# Side-chain swaps in a minibinder against an Alistipes TlpA protein

Our target was a TlpA family protein disulfide reductase from Alistipes: MGRFCLAVVVLLFSAGSCPAQRLVVGEKAPELKVGEWLLHKDALSDSRPTLVEFFFSRSEPSLRRLTVLDGFIRDHSERLNVILMVRESRERLAAALEGKGYAFTVALDDGNRTFAAYGVQFVPFAVLFDARGRVVWFGNSSKFGDAELQRELGWN

Our starting point was a 64-residue minibinder: SLIEEIIAALKQMDPGTANRRAFAMLHTLEDMYRAARERDPERAAEAERMADRLEKYYDYIMEQ

The predicted pose of the binder on its target:
């Protein structure tokens, strides 16, 4: 086994040992540390709650979230921000989004800074925060649909 | 192969730990691919092959 293979093994097995940040409902959400805004940054408003979905194109469950998120923003654009947060190459992300015309905002993480600050250990994972930046809900977003969204925001 | 040995090791862990480690490993492989894609295409291709294989295992455990 060469030095490259040993280095790869060490890097891969140590990758999951970073301490996770703790999210607490009612407290301020961590800052979004965006390296680059790719789509629809100008659609965001400080006066609205924000759903941040952490995404990875190699996750089929995460891919299935894209149409749901598009639906959220199309139905609620005047009262909700939706941000897809991604930490992968622009090329791989573009392949996943190509031709779809999605309306949600897309942001590339500044390295791993936002994923780490939010303690993201799996996808699909989402955090909902209010206009003051306080966490309303977080968790596995696989089954987080429009009914769940409206309930968490008190829209019903 | 190295990636098959890694997956065998993940299978010896509890599912929650295996899931978290596979997720972290996939992002590490993506970082390695991105760092190598222009200057060391052989290394980039190997990272991509490993990620492709690990992805299928990761999707499997997420479906359970």
């Amino acid at each position: 086994m060469g030095r490259f293979c040993l280095a790869v093994v060490v890097l891969l097995f140590s990758a999951g040992s970073c301490p996770a940040q703790r999210l607490v409902v009612g407290e301020k959400a961590p800052e979004l540390k965006v390296g680059e805004w790719l789509l629809h940054k100008d659609a965001l408003s400080d006066s609205r709650p924000t759903l941040v979905e952490f995404f990875f194109s190699r996750s089929e469950p995460s891919l299935r979230r894209l149409t749901v998120l598009d639906g959220f923003i199309r139905d609620h654009s005047e009262r909700l921000n939706v941000i897809l947060m991604v930490r992968e190459s622009r090329e791989r992300l573009a392949a996943a989004l190509e031709g779809k015309g999605y309306a949600f905002t897309v942001a590339l993480d500044d390295g791993n800074r936002t994923f780490a600050a939010y303690g993201v250990q799996f996808v699909p994972f989402a955090v909902l925060f209010d206009a003051r930046g306080r966490v309303v809900w977080f968790g596995n977003s696989s089954k987080f649909g429009d009914a769940e969204l409206q309930r968490e925001l008190g829209w019903n | 192969s190295l990636i098959e040995e890694i997956i065998a090791a993940l299978k010896q862990m509890d599912p929650g730990t295996a899931n978290r480690r596979a997720f972290a490993m996939l992002h590490t492989l993506e970082d390695m691919y991105r760092a190598a894609r222009e200057r060391d295409p052989e290394r980039a291709a190997e990272a991509e092959r490993m990620a492709d294989r690990l992805e299928k295992y990761y999707d499997y455990i997420m479906e359970q």

The binder's three helices faced a site that included the target's hydrophobic N-terminal helix, its stretches from Phe56 to Arg64 and Arg87 to Arg92, and a loop around Phe122. Every structure and outcome here was computed rather than measured. Each mutant was compared with the reference, meaning the best design so far, initially the starting sequence.

## Asp52→Trp

We began on helix 3, where the binder's Asp52 formed a salt bridge with target Arg58. Against the target, Asp52→Trp made for a worse predicted binder. The mutant could not be placed reliably, but losing a charge pair and adding a bulky ring were both plausible costs.

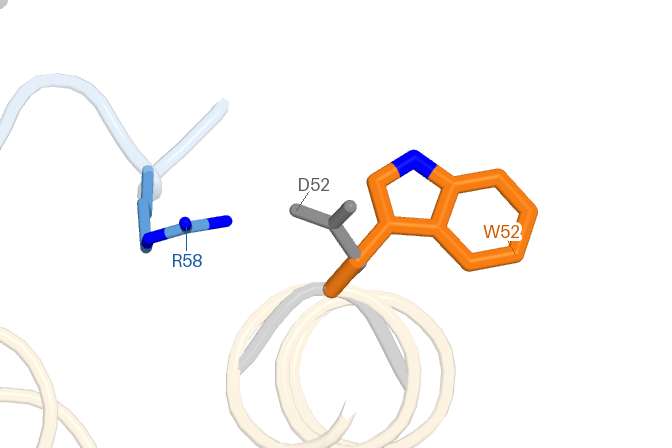
Asp52→Trp laid onto the reference pose near target Arg58, with the old side chain gray, the new one orange and target residues blue. The close-ups each come from a single predicted structure, whose polar contacts are dashed; some don't hold up in repeat predictions, and the text doesn't count them.

## Arg34→Asp

This swap reversed the charge of binder Arg34, which rested against target Ser89 from helix 2. The sequence containing it was predicted to bind about as tightly as the reference, which stayed. Asp34 only grazed Ser89, while binder Glu48 gained a salt bridge to target Arg58. The arginine's packing apparently mattered little.

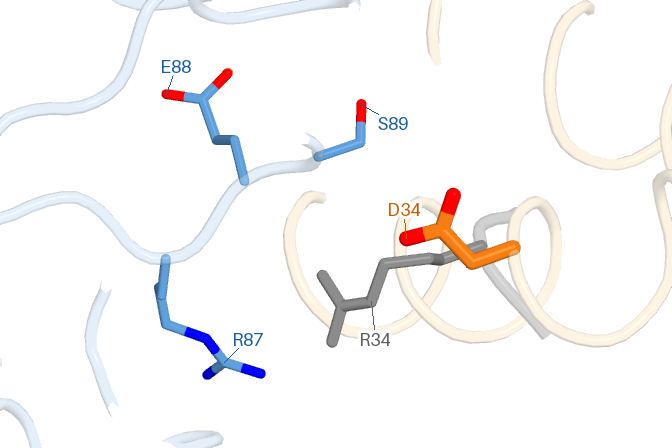
Arg34→Asp beside target Arg87, Glu88 and Ser89.

## Met62→Val

Near the end of helix 3, binder Met62 brushed target Pro61, Val123 and Pro124. Met62→Val seemed to leave predicted affinity intact and was not kept. Valine settled against Pro61, so that closer contact alone was apparently not enough to help.

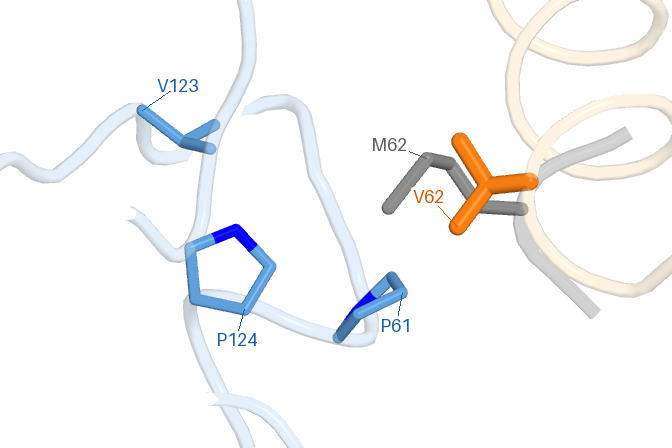
Met62→Val beside target Pro61, Val123 and Pro124.

## Glu30→Lys

On helix 2, binder Glu30 lay against target Glu88 and Arg92, formed a salt bridge with that arginine, and hydrogen-bonded to the backbone of target Ser89. Glu30→Lys made for a far worse binder in the prediction. No dependable pose emerged; a positive charge facing Arg92 probably turned attraction into repulsion.

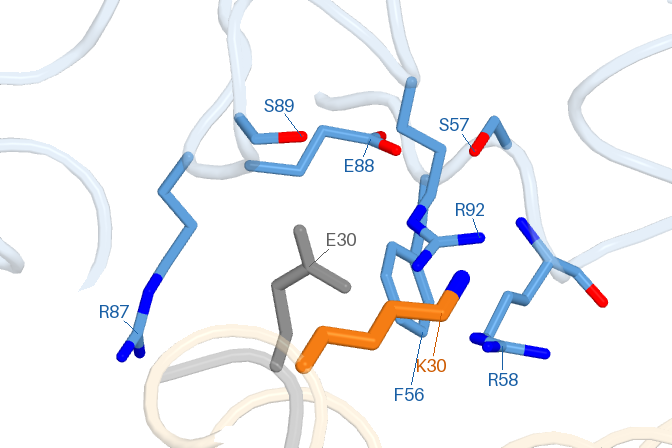
Glu30→Lys laid onto the reference pose, with target residues including Glu88, Ser89 and Arg92.

## Glu30→Gln

Glutamine offered the same binder position a similar shape, without the charge that paired with target Arg92. The sequence containing Glu30→Gln was predicted to bind more loosely. Its placement was uncertain, but the order was instructive: negative beat neutral, and positive cost the most, suggesting that the charge itself mattered.

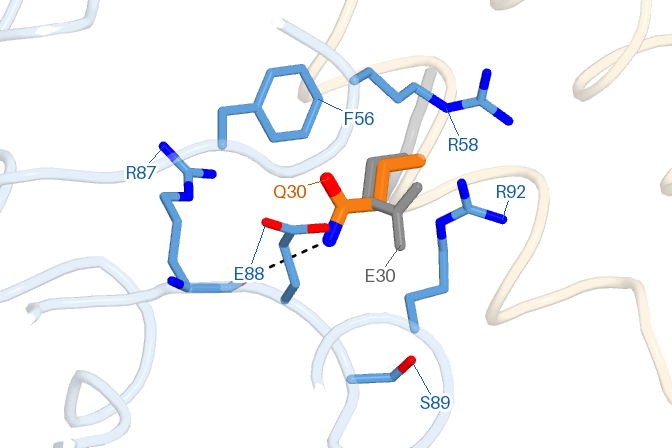
Glu30→Gln, with target residues including Glu88, Ser89 and Arg92.

## Ala51→Tyr

The binder's small Ala51, on helix 3, sat against target Arg58. Ala51→Tyr seemed to diminish predicted affinity. There was no trustworthy pose to inspect, though a large ring may have crowded the arginine and disturbed its salt bridges.

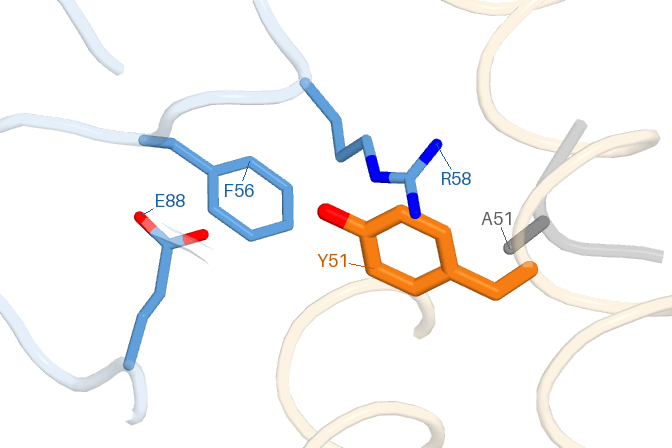
Ala51→Tyr beside target Phe56, Arg58 and Glu88.

## Glu55→Lys

One turn along, binder Glu55 both leaned on target Arg58 and paired with its charge. Against the target, Glu55→Lys made for a worse predicted binder. The mutant's contacts could not be assigned, but lysine presumably removed the salt bridge and set two positive charges side by side.

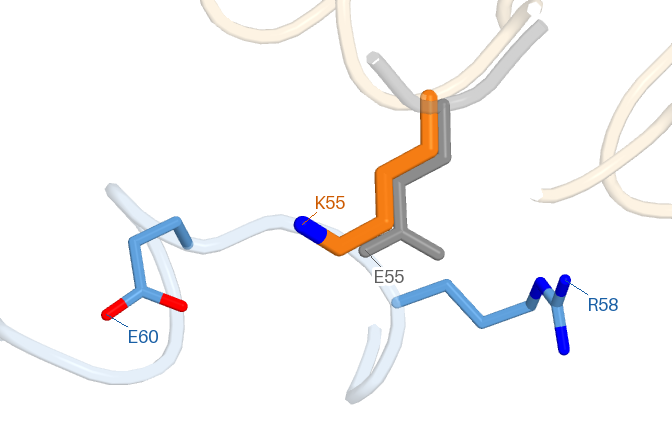
Glu55→Lys beside target Arg58 and Glu60.

## Met62→Ser

Here serine replaced binder Met62, with its glancing contacts to target Pro61, Val123 and Pro124. This sequence was predicted to bind far more tightly and became the reference.

Ser62 nestled against Pro61. Elsewhere, binder Tyr58 reached target Phe56, binder Leu2 met target Met1, and binder Glu48 paired with target Arg58, while binder Phe23 left target Phe115. Valine had also produced the Pro61 contact and the Glu48 bridge without benefit, so those alone could not explain the gain. Perhaps a smaller, polar residue let helix 3 seat better.

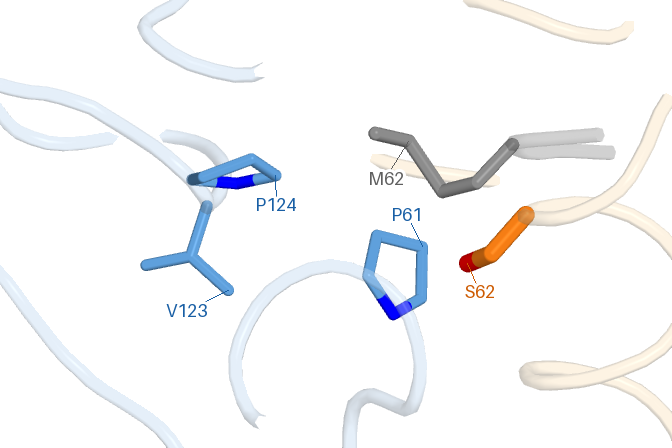
Met62→Ser beside target Pro61, Val123 and Pro124.

## Glu46→Val

In the new reference, binder Glu46 on helix 3 touched target Phe4. Glu46→Val seemed to leave computed affinity about where it was, and was not retained. Valine kept that contact. Binder helix 2 gained packing against target Leu11, Leu12 and Ala15, but the Met1 contact and binder Glu48's bridge to target Arg58 disappeared, so the changes may have cancelled.

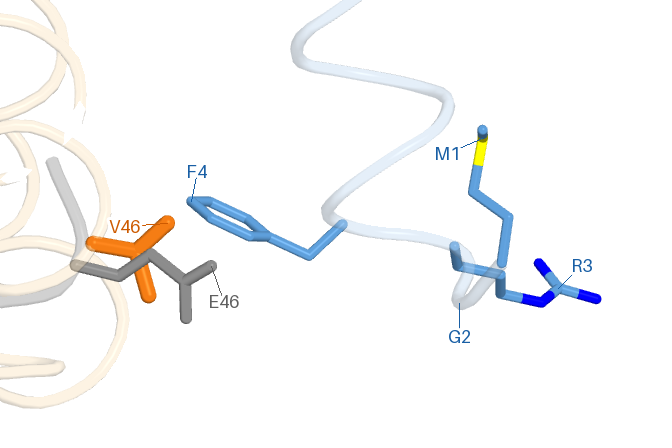
Glu46→Val beside target Met1, Gly2, Arg3 and Phe4.

## Arg20→His

Early in helix 2, binder Arg20 lay against target Gln121. Arg20→His made for a much worse predicted binder. Histidine touched target Phe122 instead, and binder Tyr58 and Leu2 lost their respective contacts with target Phe56 and Met1. Arginine's long, flexible reach may have helped hold the binder in register.

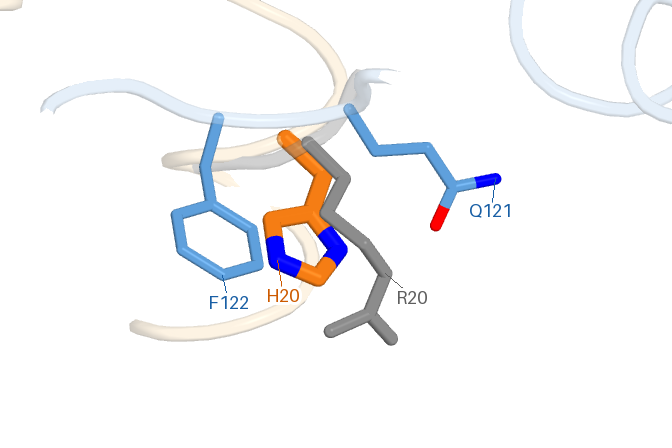
Arg20→His beside target Gln121 and Phe122.

## Phe23→Asp

Binder Phe23 projected from helix 2 among target Phe56, Val120, Gln121, Phe122 and Val123. The sequence containing Phe23→Asp was predicted to bind far more loosely. It yielded no convincing pose. Aspartate probably left this largely hydrophobic pocket unfilled, and burying its charge would have been costly.

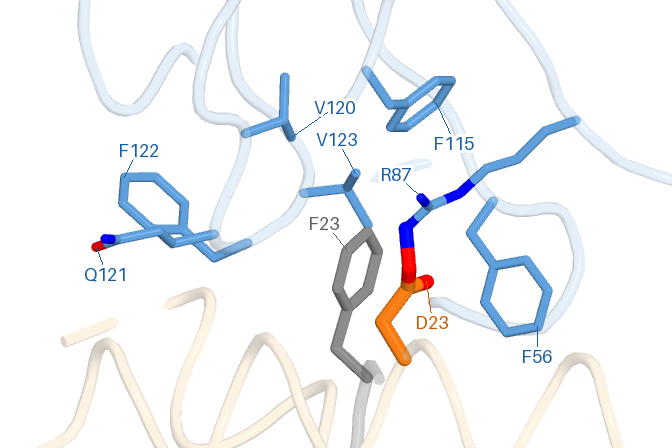
Phe23→Asp, with target residues including Phe56 and Val120 through Val123.

## Met25→Thr

Also on helix 2, binder Met25 rested on target Leu12 and Phe13. Met25→Thr seemed to enhance predicted affinity, and it joined Ser62 in the reference.

Threonine only skimmed target Leu11, Leu12 and Ala15. On helix 1, however, binder Ile6 gained contact with target Val8 and binder Leu10 with target Leu12, while binder Leu2 left target Met1. The shorter side chain may have let the target's N-terminal helix settle more comfortably.

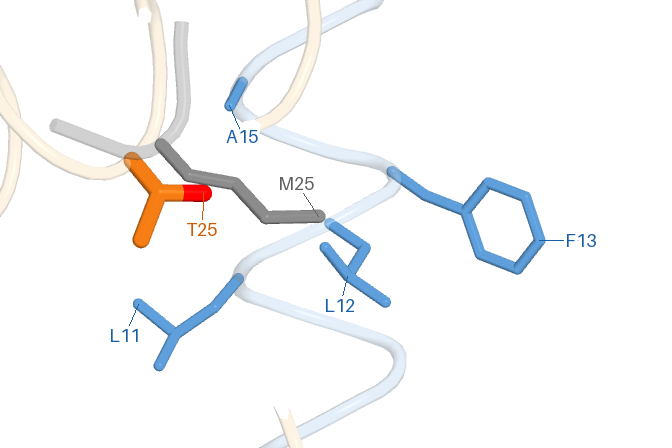
Met25→Thr beside target Leu11, Leu12, Phe13 and Ala15.

## Ala51→Asp

By now binder Ala51 made only faint contact with target Arg58. Against the target, Ala51→Asp made for a far worse predicted binder. An acid near arginine might have looked attractive, and no reliable pose explained the loss. Possibly it crowded the binder's own acids, Glu48, Asp52 and Glu55, in a space too tight for another charge.

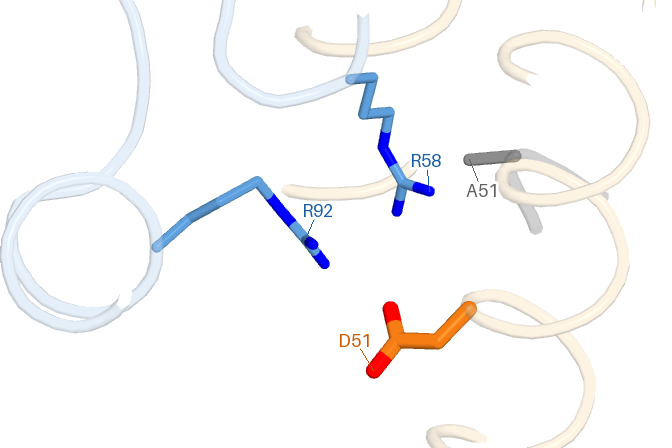
Ala51→Asp laid onto the reference pose near target Arg58 and Arg92.

## Asp59→Asn

On helix 3, binder Asp59 touched target Glu60 and hydrogen-bonded to its backbone, bringing two negative charges close. The sequence containing Asp59→Asn was predicted to bind far more tightly and became the reference.

Asn59 preserved both contacts and added a hydrogen bond to the backbone of target Arg58. Binder Glu63 also reached target Pro61, while binder Leu10 left target Leu12. The amide likely helped twice over, removing repulsion and supplying a hydrogen-bond donor that aspartate lacked.

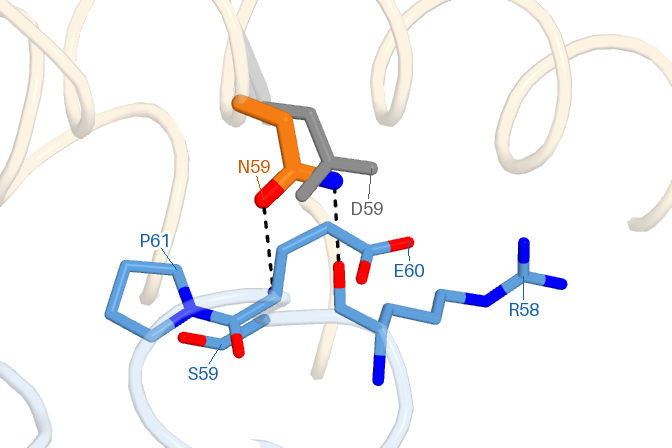
Asp59→Asn beside target Arg58, Ser59, Glu60 and Pro61.

## Ile6→Leu

On helix 1, binder Ile6 sat against target Val8. Ile6→Leu seemed to leave predicted affinity intact, so isoleucine stayed. Leucine touched target Leu12 instead, apparently trading one hydrophobic contact for a comparable one.

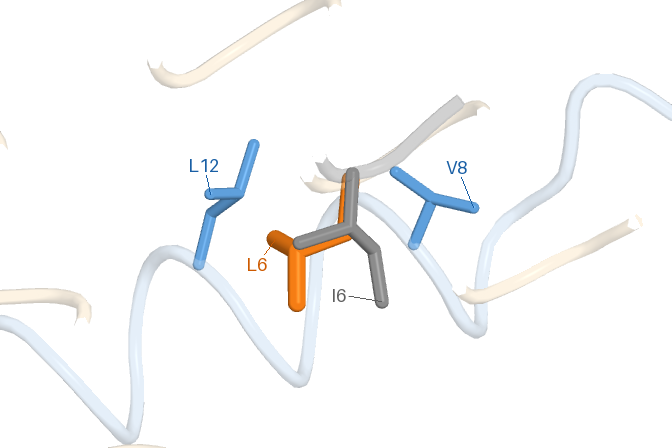
Ile6→Leu beside target Val8 and Leu12.

## Ala51→Ser

This swap added a hydroxyl to binder Ala51, still just within reach of target Arg58. It made for an essentially unchanged binder in the prediction and was not kept. Serine likewise brushed Arg58, while binder Arg21 lost its hydrogen bond to the backbone of target Leu12. Unlike tyrosine or aspartate, serine was both small and neutral, which probably made it tolerable.

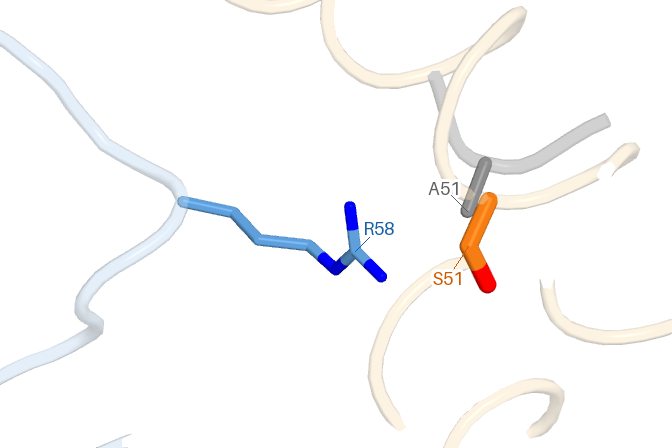
Ala51→Ser beside target Arg58.

## Thr28→Arg

On helix 2, binder Thr28 scarcely reached target Leu11. The sequence containing Thr28→Arg was predicted to bind with much the same tightness, and the reference stood.

Arginine lay against target Leu11 and Ser14 and hydrogen-bonded to the latter's backbone. Binder Thr25 and Leu10 also gained contacts, but binder Arg21 and Glu63 lost some, and binder Arg34 approached the like charge of target Arg87. Gains and losses may have balanced.

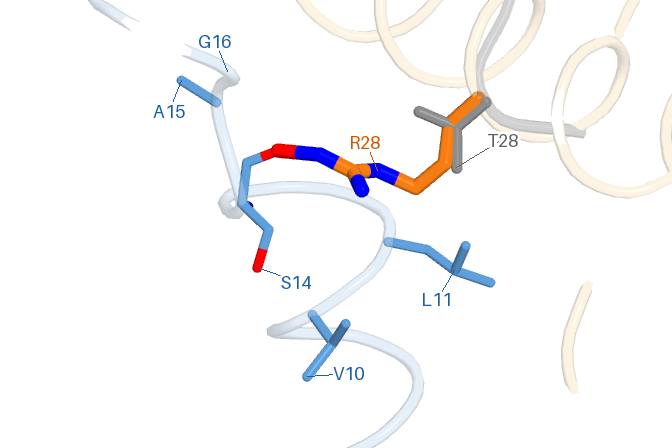
Thr28→Arg, with target residues including Leu11, Ser14 and Ala15.

## Met25→Thr, Asp59→Asn and Met62→Ser together

The best design carried these three swaps and was predicted to bind far better than the start: SLIEEIIAALKQMDPGTANRRAFATLHTLEDMYRAARERDPERAAEAERMADRLEKYYNYISEQ

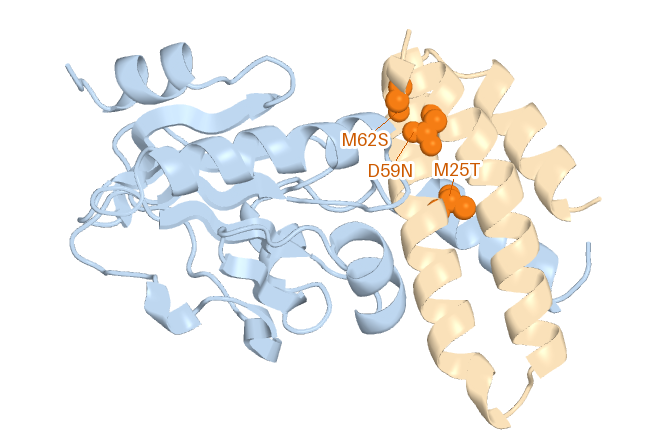
The whole final complex, with the target pale blue, the binder pale orange and the side chains that differ from the start as orange spheres.

So what did this target want? The predictions favored a binder with a large hydrophobic ring at position 23, between target Phe56 and the Val120 to Val123 loop, and arginine rather than histidine at 20. They also favored acids facing the target's arginines: binder Glu30 for Arg92, and binder Asp52 and Glu55 for Arg58.

Around those anchors, they preferred the binder's neutral Asn59 beside target Glu60, its small, polar Ser62 against target Pro61, and its shorter Thr25 by the target's N-terminal helix. Binder position 51 did best small and uncharged, while positions 6, 28, 34 and 46 each tolerated the one swap tried.

The predictions argued against removing or reversing the anchoring acids, putting a charge in the hydrophobic pocket, and adding bulk or an acid at binder position 51. Extra contacts alone were no guarantee of better predicted binding.